# Reshaping an antibody against a DUF6894 protein

The target is a DUF6894 domain-containing protein from an Alphaproteobacteria bacterium: MARYFFNLRSPDKFIPDTEGQEFANLVAAKEDGLIAVREILSELVKSGGVIDTSALEITDASGTVRATIPLRQALRFSAE

The starting binder is an antibody Fv: VH: EVQLVQSGAEVKKPGESLNISCKASGYSLTDLLLAWVRQLPGKGLEWMGIIRVSKSNMRYSPSFQGQVTISADKSISTAYLQWRSLKASDSAVYYCARQARFFRYLDLWGRGTLVTVSS VL: QSVLTQPPSVSGAPGQRVTISCAGSSSNLGAGANVYWYQQLPGTAPKLLIYGNTNRHSGVPDRFSGSKSGTSASLAITGLQAEDEADYYCQSVDGPGSGDYVFGTGTKVTVL

In silico complex, binder last:
Amino acid sequence: MARYFFNLRSPDKFIPDTEGQEFANLVAAKEDGLIAVREILSELVKSGGVIDTSALEITDASGTVRATIPLRQALRFSAE
Amino acid sequence: EVQLVQSGAEVKKPGESLNISCKASGYSLTDLLLAWVRQLPGKGLEWMGIIRVSKSNMRYSPSFQGQVTISADKSISTAYLQWRSLKASDSAVYYCARQARFFRYLDLWGRGTLVTVSS
Amino acid sequence: QSVLTQPPSVSGAPGQRVTISCAGSSSNLGAGANVYWYQQLPGTAPKLLIYGNTNRHSGVPDRFSGSKSGTSASLAITGLQAEDEADYYCQSVDGPGSGDYVFGTGTKVTVL
């Protein structure tokens, strides 16, 4: 078990996760992180907001970034 | 479009067991965090605990530890709140609510289950 | 441990501004925990208004706004309307790293 933090880094601001969550490992944290990104995207779509270059940064307890999930990367489009 | 559908109102006597349910429709429960919230008659909201359905990993408020059991059956997208032996003081409305992964808010609420424990 | 204290009631005339305080402690709001606000109309389930201290949830009117400073938070309602008459709860996380939720004591808003 290790504690990981889901922070949102935007071009003009940073939203830290001050609480963190326990996960079995980094892989589990990344799986949950993708779901978190989809939630953020859902709220942006509902509000008519801009999907910019923001990314979810997954850090460990020391503050080291262990994974980064760009919001755009979680979007899927059909082939034309 | 996800809905939380709670089981119907219950009228029980002290000492009886009870299991109330919260079923998520239109979404896979394996990805959900579900909280239980009690509201005593005429009182405020009390967070009882939470379950990560996919792992059956639950955590209880200290006030409710040992008083109730929170569980889930991911195969039918359902979470449960259970008592072995009801008390009159358990009479309340019980809500289930979805906890968001990033935002941590409770954005989707069931309608509540009224539990009445009395003769 | 942590208690989020709200006034039992506040009141205002239509069109006025009311504010609801939420007093926390060094272990929750003072430690950087986010504040959330919920509205509960009579006989209904609570509804999310504000998350992350200041962000309005989708569909919430502009007249609702949240703020946080130090160990306290506040919900403001401007242009008060009859349908704003409800109970309001703040919510935060209790204790560092626990993830446990705590609700405020609740405030009844009365429209005069």

The site is rich in acidic residues. Its helical part presents E31, D32, E39 and E43 around the nonpolar I35, A36 and I40. Strands contribute F6, L8, Q21, F23 and L56, and a loop carries D17, T18 and E19.

Binder residues are marked HC (heavy chain) or LC (light chain), and unmarked residues belong to the target. Numbering is sequential along each chain rather than following an antibody scheme. All structures and outcomes here are computed from models of the interface, not measured. Each trial alters the incumbent, the best design so far, and is compared with it.

## Trial 1: HC K55Y and HC A100S

What happens with tyrosine for lysine in CDR-H2 and serine for alanine in CDR-H3?

Prediction: The pair gives a better predicted binder. HC K55 has no steady partner, whereas HC Y55 hydrogen-bonds to E31. HC S100 only grazes E39, as the alanine does. Elsewhere, HC R52 gains packing against D32 and HC F103 against E39, while HC Y105 loses its hydrogen bond to E43. The two replacements share the credit, and both are carried forward.

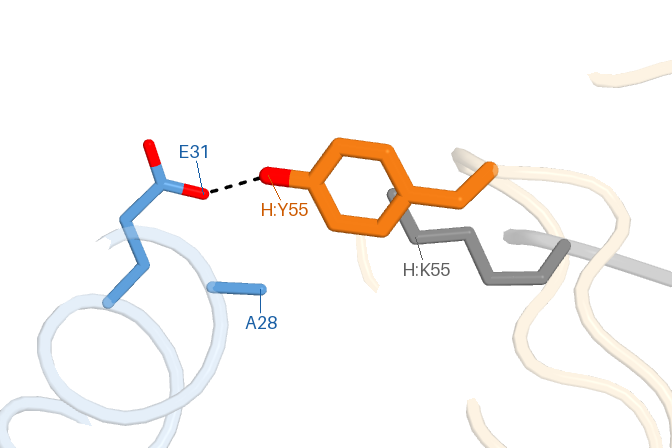
HC K55Y near A28 and E31, with the old side chain gray, the new one orange and target residues blue. The close-ups each come from a single predicted structure, whose polar contacts are dashed; the discussion ignores those that don't recur across predictions.

## Trial 2: HC R52L

How does leucine compare with arginine at this CDR-H2 position?

Prediction: It makes a far poorer predicted binder. HC R52 rests against F23 and D32 and forms a salt bridge with the latter. The variant cannot be placed reliably on the target, plausibly because leucine has neither the reach nor the charge to pair with D32.

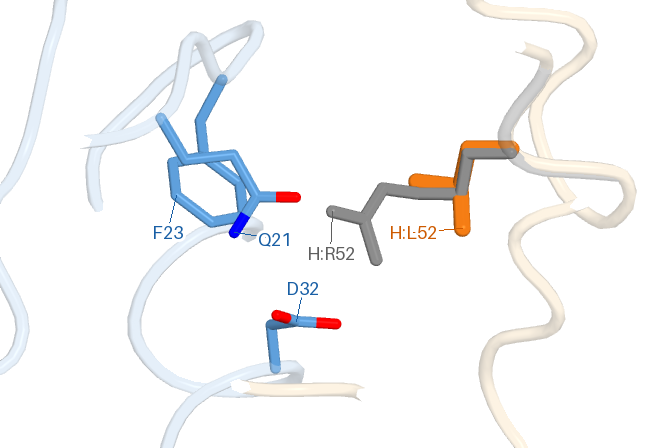
HC R52L overlaid on the earlier pose, with Q21, F23 and D32.

## Trial 3: HC D31L

What follows when a CDR-H1 aspartate becomes leucine?

Prediction: The variant is about as good a predicted binder as the incumbent. HC D31 lies against I35 but puts a negative charge near D32. Leucine removes that likely repulsion yet hardly reaches I35, so gain and loss may cancel. The aspartate stays.

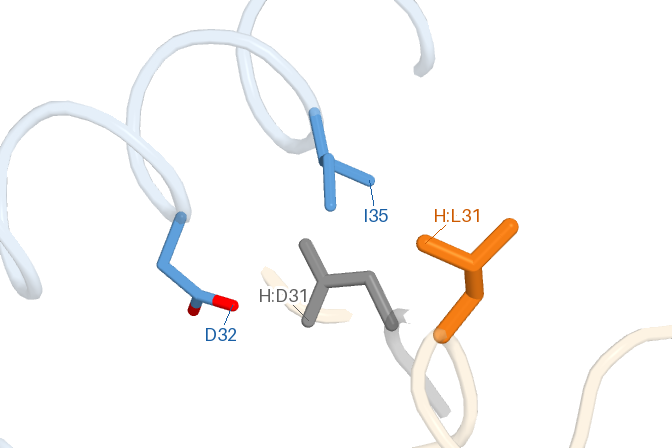
HC D31L beside D32 and I35.

## Trial 4: HC F103E, LC G99E and LC Y101L

What do two glutamates and a leucine do across CDR-H3 and CDR-L3?

Prediction: The result is a much poorer predicted binder. In the incumbent, HC F103 lies across E39, I40 and E43, LC G99 brushes R3, and LC Y101 has no stable contact. The variant has no dependable pose. A glutamate between two target glutamates is a reasonable suspect, though its effect is not isolated.

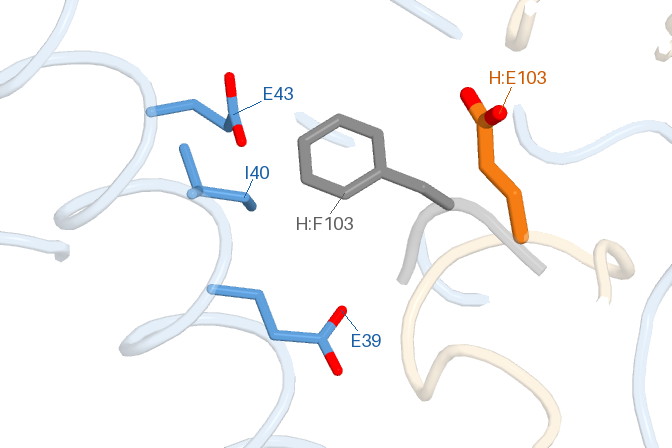
HC F103E overlaid on the earlier pose, with E39, I40 and E43.

## Trial 5: HC R101K, HC F103I and LC G32Y

How do lysine and isoleucine in CDR-H3 fare alongside tyrosine in CDR-L1?

Prediction: Together they yield a far poorer predicted binder. HC R101 forms a salt bridge with D32 and runs along I35, A36 and E39. HC F103 covers I40, and LC G32 makes a backbone hydrogen bond to T18. Although the heavy-chain replacements preserve charge and nonpolar character, no trustworthy pose emerges. Altered shape at any of the three positions could be responsible.

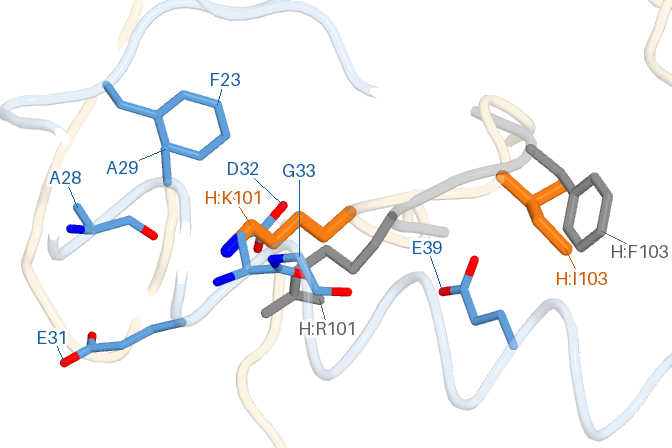
HC R101K and HC F103I overlaid on the earlier pose, with target residues including F23, E31, D32 and E39.

## Trial 6: HC S100R

What is the effect of arginine in place of this CDR-H3 serine?

Prediction: This is a much poorer predicted binder. HC S100 makes only glancing contact with E39, and the arginine variant cannot be positioned with confidence. Its charge would complement E39, so lack of room is a likelier explanation.

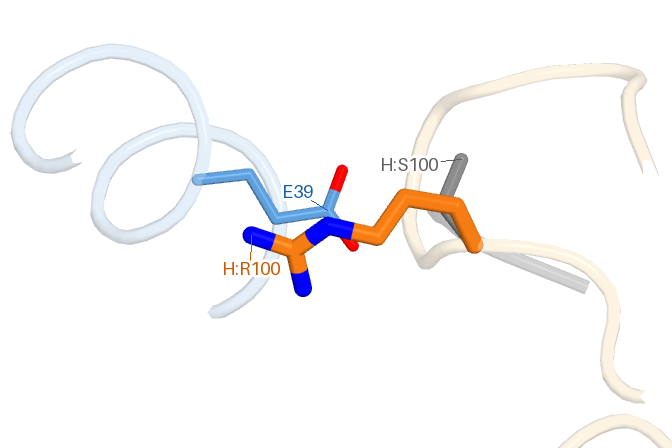
HC S100R overlaid on the earlier pose, with E39.

## Trial 7: HC F102L

What changes when leucine replaces this CDR-H3 ring?

Prediction: The design becomes a far poorer predicted binder. HC F102 nestles among L8, A36, I40 and L56 and makes a backbone hydrogen bond to E39. Leucine contacts F6 and I40 but loses the rest, and a new salt bridge from HC R101 to E39 does not compensate. This nonpolar patch appears to need the breadth of a ring.

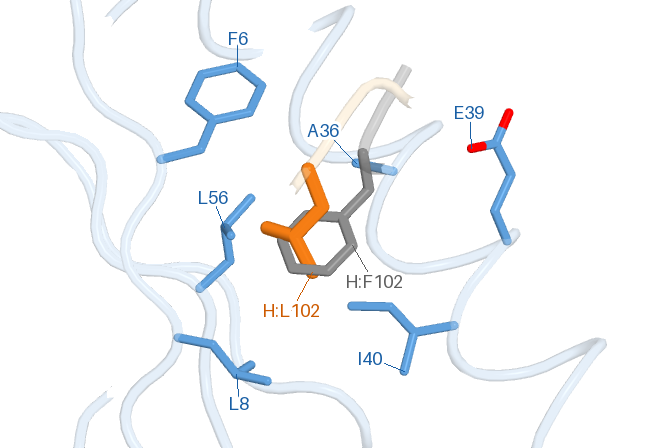
HC F102L among F6, L8, A36, E39, I40 and L56.

## Trial 8: HC F102L and LC S98V

How does the same leucine behave with a valine in CDR-L3?

Prediction: The combination is also a far poorer predicted binder. It removes the ring from the nonpolar patch and alters LC S98, which has a backbone hydrogen bond to R3. No reliable pose remains. Since HC F102L is very costly alone, little can be inferred about the valine.

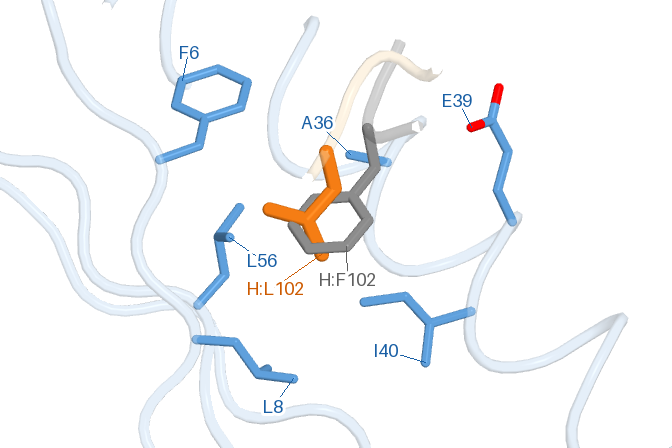
HC F102L with F6, L8, A36, E39, I40 and L56.

## Trial 9: HC R104W

What comes of exchanging this CDR-H3 arginine for tryptophan?

Prediction: Tryptophan gives a much poorer predicted binder. HC R104 forms salt bridges with D17 and E19 and leans on Q21. The variant's placement is uncertain, probably because a bulky neutral ring cannot replace those charge pairs.

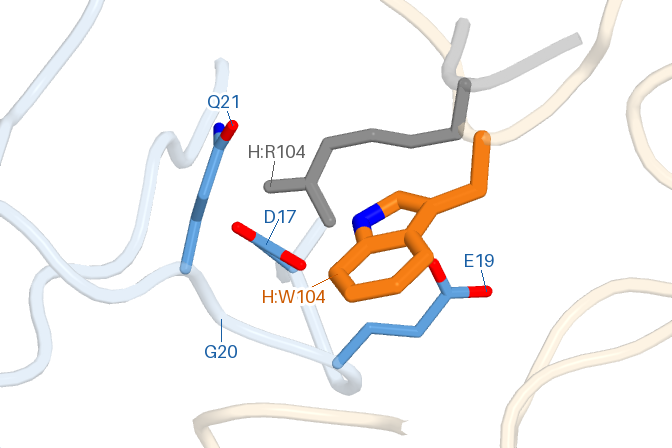
HC R104W overlaid on the earlier pose, with D17, E19, G20 and Q21.

## Trial 10: HC Y55K and LC Y101F

What if lysine returns to CDR-H2 while a CDR-L3 tyrosine becomes phenylalanine?

Prediction: The variant is a poorer predicted binder. HC K55 forms a salt bridge with E31 in place of the tyrosine's hydrogen bond, and neither LC Y101 nor LC F101 steadily touches the target. However, HC R52 loses packing against D32, as do HC R101 and HC F103 against E39. Those losses may outweigh the new bridge, and either replacement could cause them.

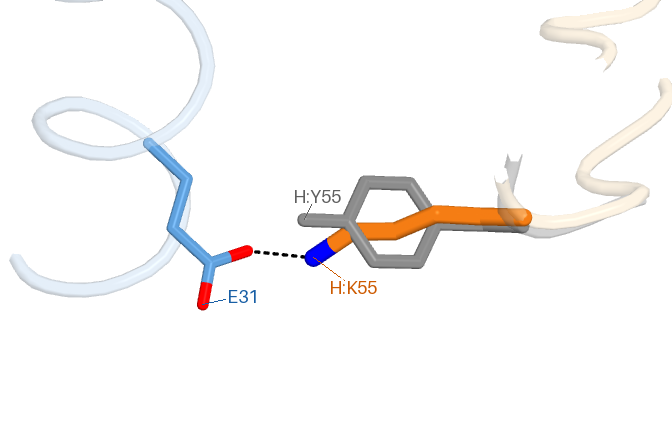
HC Y55K near E31, with the old binder overlaid on the new pose.

## Trial 11: HC R101V and HC Y105P

How does the design respond to valine and proline in CDR-H3?

Prediction: A far poorer predicted binder results, with no well-defined pose. Valine cannot reproduce the salt bridge from HC R101 to D32 and offers less surface to I35, A36 and E39. HC Y105 scarcely meets E43, but proline could distort the loop. The two effects cannot be separated.

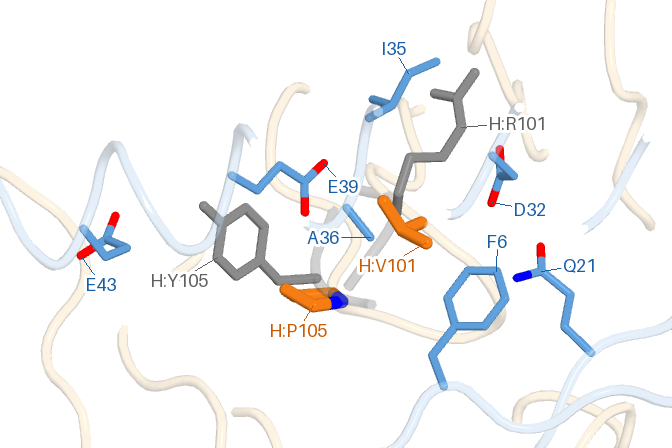
HC R101V and HC Y105P overlaid on the earlier pose, with target residues including D32, I35, A36, E39 and E43.

## Trial 12: HC R104G

What does glycine do at this CDR-H3 position?

Prediction: It leaves a much poorer predicted binder. The side chain that pairs with D17 and E19 is gone, and the complex cannot be modelled confidently. Tiny glycine and large tryptophan both fare badly, which suggests that the acidic loop calls for arginine's charge and reach.

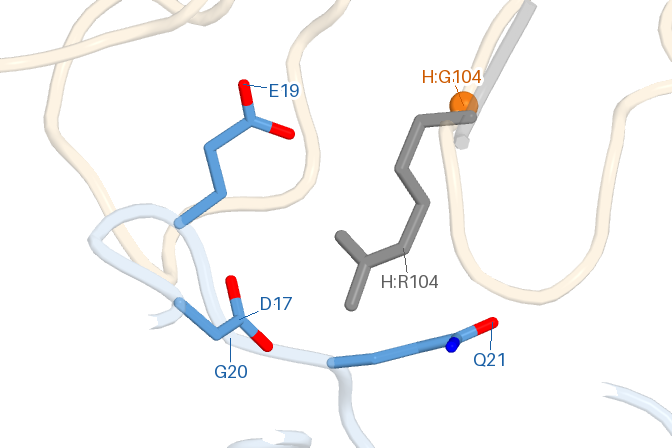
HC R104G overlaid on the earlier pose, with D17, E19, G20 and Q21.

## Trial 13: HC Y105R

What follows when this CDR-H3 tyrosine becomes arginine?

Prediction: Arginine makes a far better predicted binder. Where HC Y105 only skims E43, HC R105 forms salt bridges with both E39 and E43. The pose shifts, bringing HC F103 against I15 and D17. These gains apparently outweigh the approach of acidic HC D107 to E43 and losses such as the hydrogen bond from HC Y55 to E31. This design becomes the incumbent.

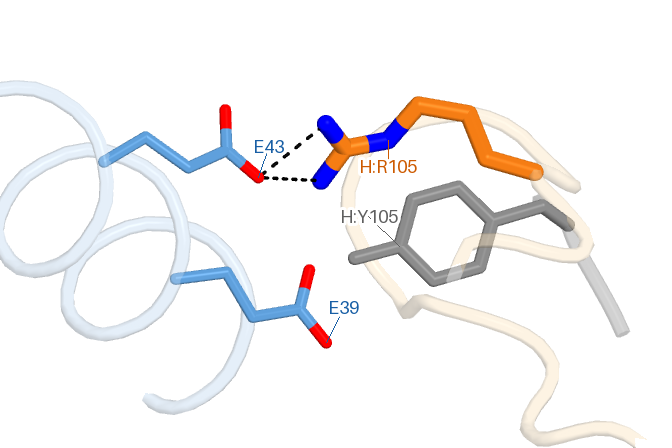
HC Y105R beside E39 and E43.

## Trial 14: HC R52Y and LC N34S

How do tyrosine in CDR-H2 and serine in CDR-L1 act together?

Prediction: They produce a far poorer predicted binder, in a different pose. HC R52 pairs with D32, while HC Y52 finds no lasting partner. LC N34 has packing and a backbone hydrogen bond with E19, while LC S34 merely brushes Q21, F23 and D32. Losing either attachment might reorient the antibody.

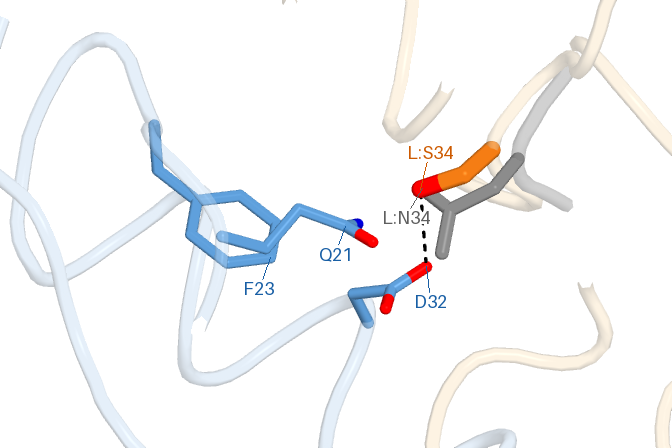
LC N34S with Q21, F23 and D32, the old binder overlaid on the new pose.

## Trial 15: HC R101H, HC F102Y and LC Y101R

What happens with histidine and tyrosine in CDR-H3 and arginine in CDR-L3?

Prediction: The trio is a better predicted binder. HC H101 trades the salt bridge with D32 for a hydrogen bond and still covers I35 and A36. HC Y102 keeps a ring against A36, I40 and L56, giving up L8 and adding packing against E39. LC R101 forms a salt bridge with E19, where the tyrosine has no steady contact. The pose shifts, and HC R52 gains contacts with Q21 and F23. No single replacement can be credited, and all three enter the incumbent.

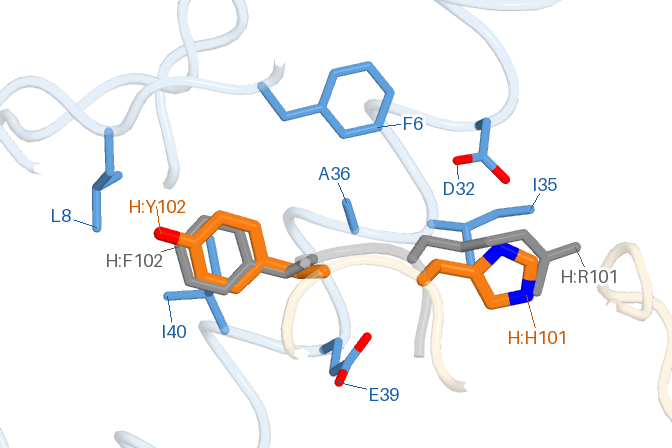
HC F102Y and HC R101H among F6, L8, D32, I35, A36, E39 and I40.

## Trial 16: LC A33I

What is the effect of enlarging a CDR-L1 alanine to isoleucine?

Prediction: The variant is a much poorer predicted binder. Both side chains only graze T18, so local contacts do not explain it. Farther away, HC H101 gains packing against E39, but HC R52 loses F23 and HC Y55 loses A28 and E31, suggesting an indirect effect.

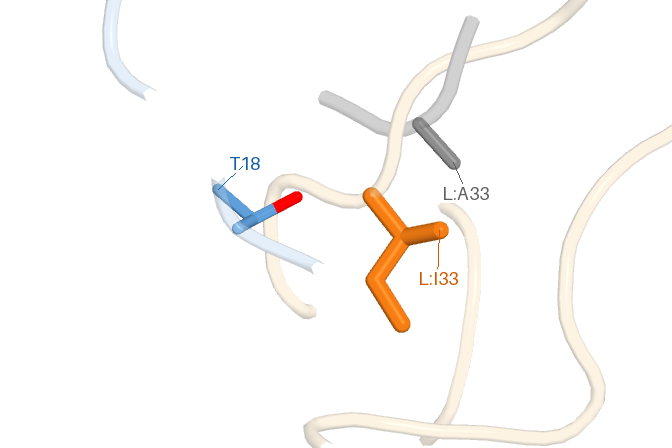
LC A33I beside T18.

## Trial 17: LC S98H

How does histidine compare with serine in CDR-L3?

Prediction: Histidine yields a far poorer predicted binder. LC S98 sits against R3, and the variant has no convincing placement. The larger ring may crowd this part of the interface.

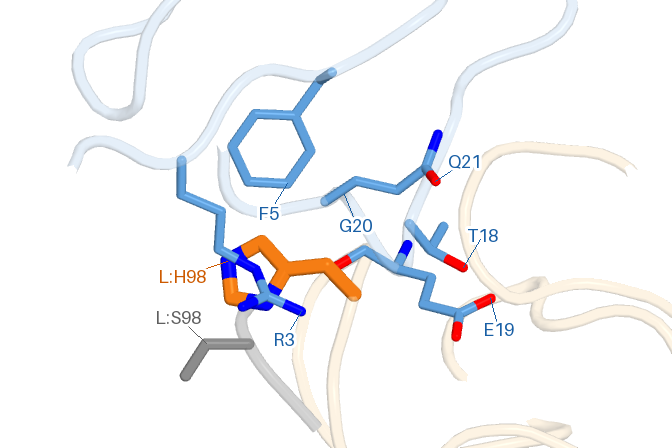
LC S98H overlaid on the earlier pose, with R3, F5 and T18 through Q21.

## Trial 18: HC R52N

What comes of asparagine in place of this CDR-H2 arginine?

Prediction: The design is a much poorer predicted binder. HC R52 hydrogen-bonds to Q21, rests against F23 and forms a salt bridge with D32. With asparagine the pose is unresolved, presumably because a short neutral amide cannot serve all these partners.

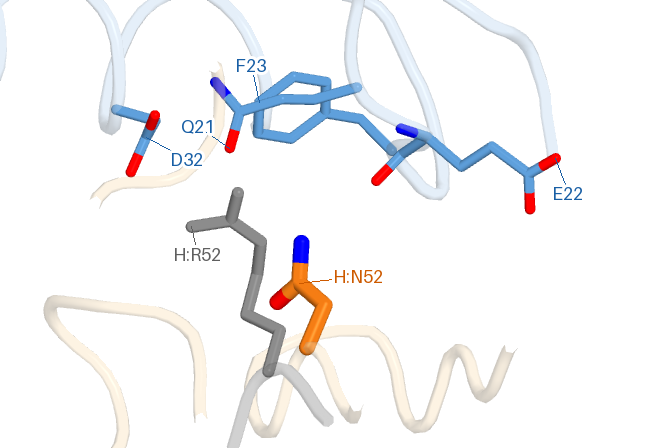
HC R52N overlaid on the earlier pose, with Q21, E22, F23 and D32.

## The resulting design

The best design overall comes from trial 15: VH: EVQLVQSGAEVKKPGESLNISCKASGYSLTDLLLAWVRQLPGKGLEWMGIIRVSYSNMRYSPSFQGQVTISADKSISTAYLQWRSLKASDSAVYYCARQSHYFRRLDLWGRGTLVTVSS VL: QSVLTQPPSVSGAPGQRVTISCAGSSSNLGAGANVYWYQQLPGTAPKLLIYGNTNRHSGVPDRFSGSKSGTSASLAITGLQAEDEADYYCQSVDGPGSGDRVFGTGTKVTVL

It carries HC K55Y, HC A100S, HC R101H, HC F102Y, HC Y105R and LC Y101R. It is a far better predicted binder than the start, with a confidently modelled interface.

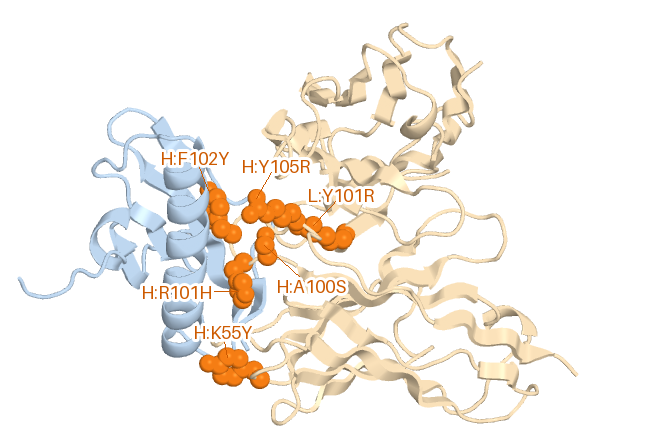
The whole final complex, with the target pale blue, the binder pale orange and side chains that differ from the start as orange spheres.

## What this target wants from a binder

The predictions favor arginines that reach particular acids: HC R52 at D32, HC R104 at D17 and E19, and HC R105 at E43. LC R101 at E19 fits the pattern, though it is not tested alone.

They also favor aromatic rings on the nonpolar surface. Phenylalanine or tyrosine suits HC position 102, against A36, I40 and L56. Evidence from combined replacements is less direct, but supports HC F103 over E39 and E43, HC Y55 by A28 and E31, and arginine or histidine at HC position 101 to bond with D32 while covering I35 and A36.

The predictions argue against neutral replacements for HC R52 or HC R104, leucine at HC position 102, and probably added acid near E39 and E43. They favor keeping HC S100, LC A33 and LC S98 small. Even on this acidic site, positive charge appears to help only where the side chain fits.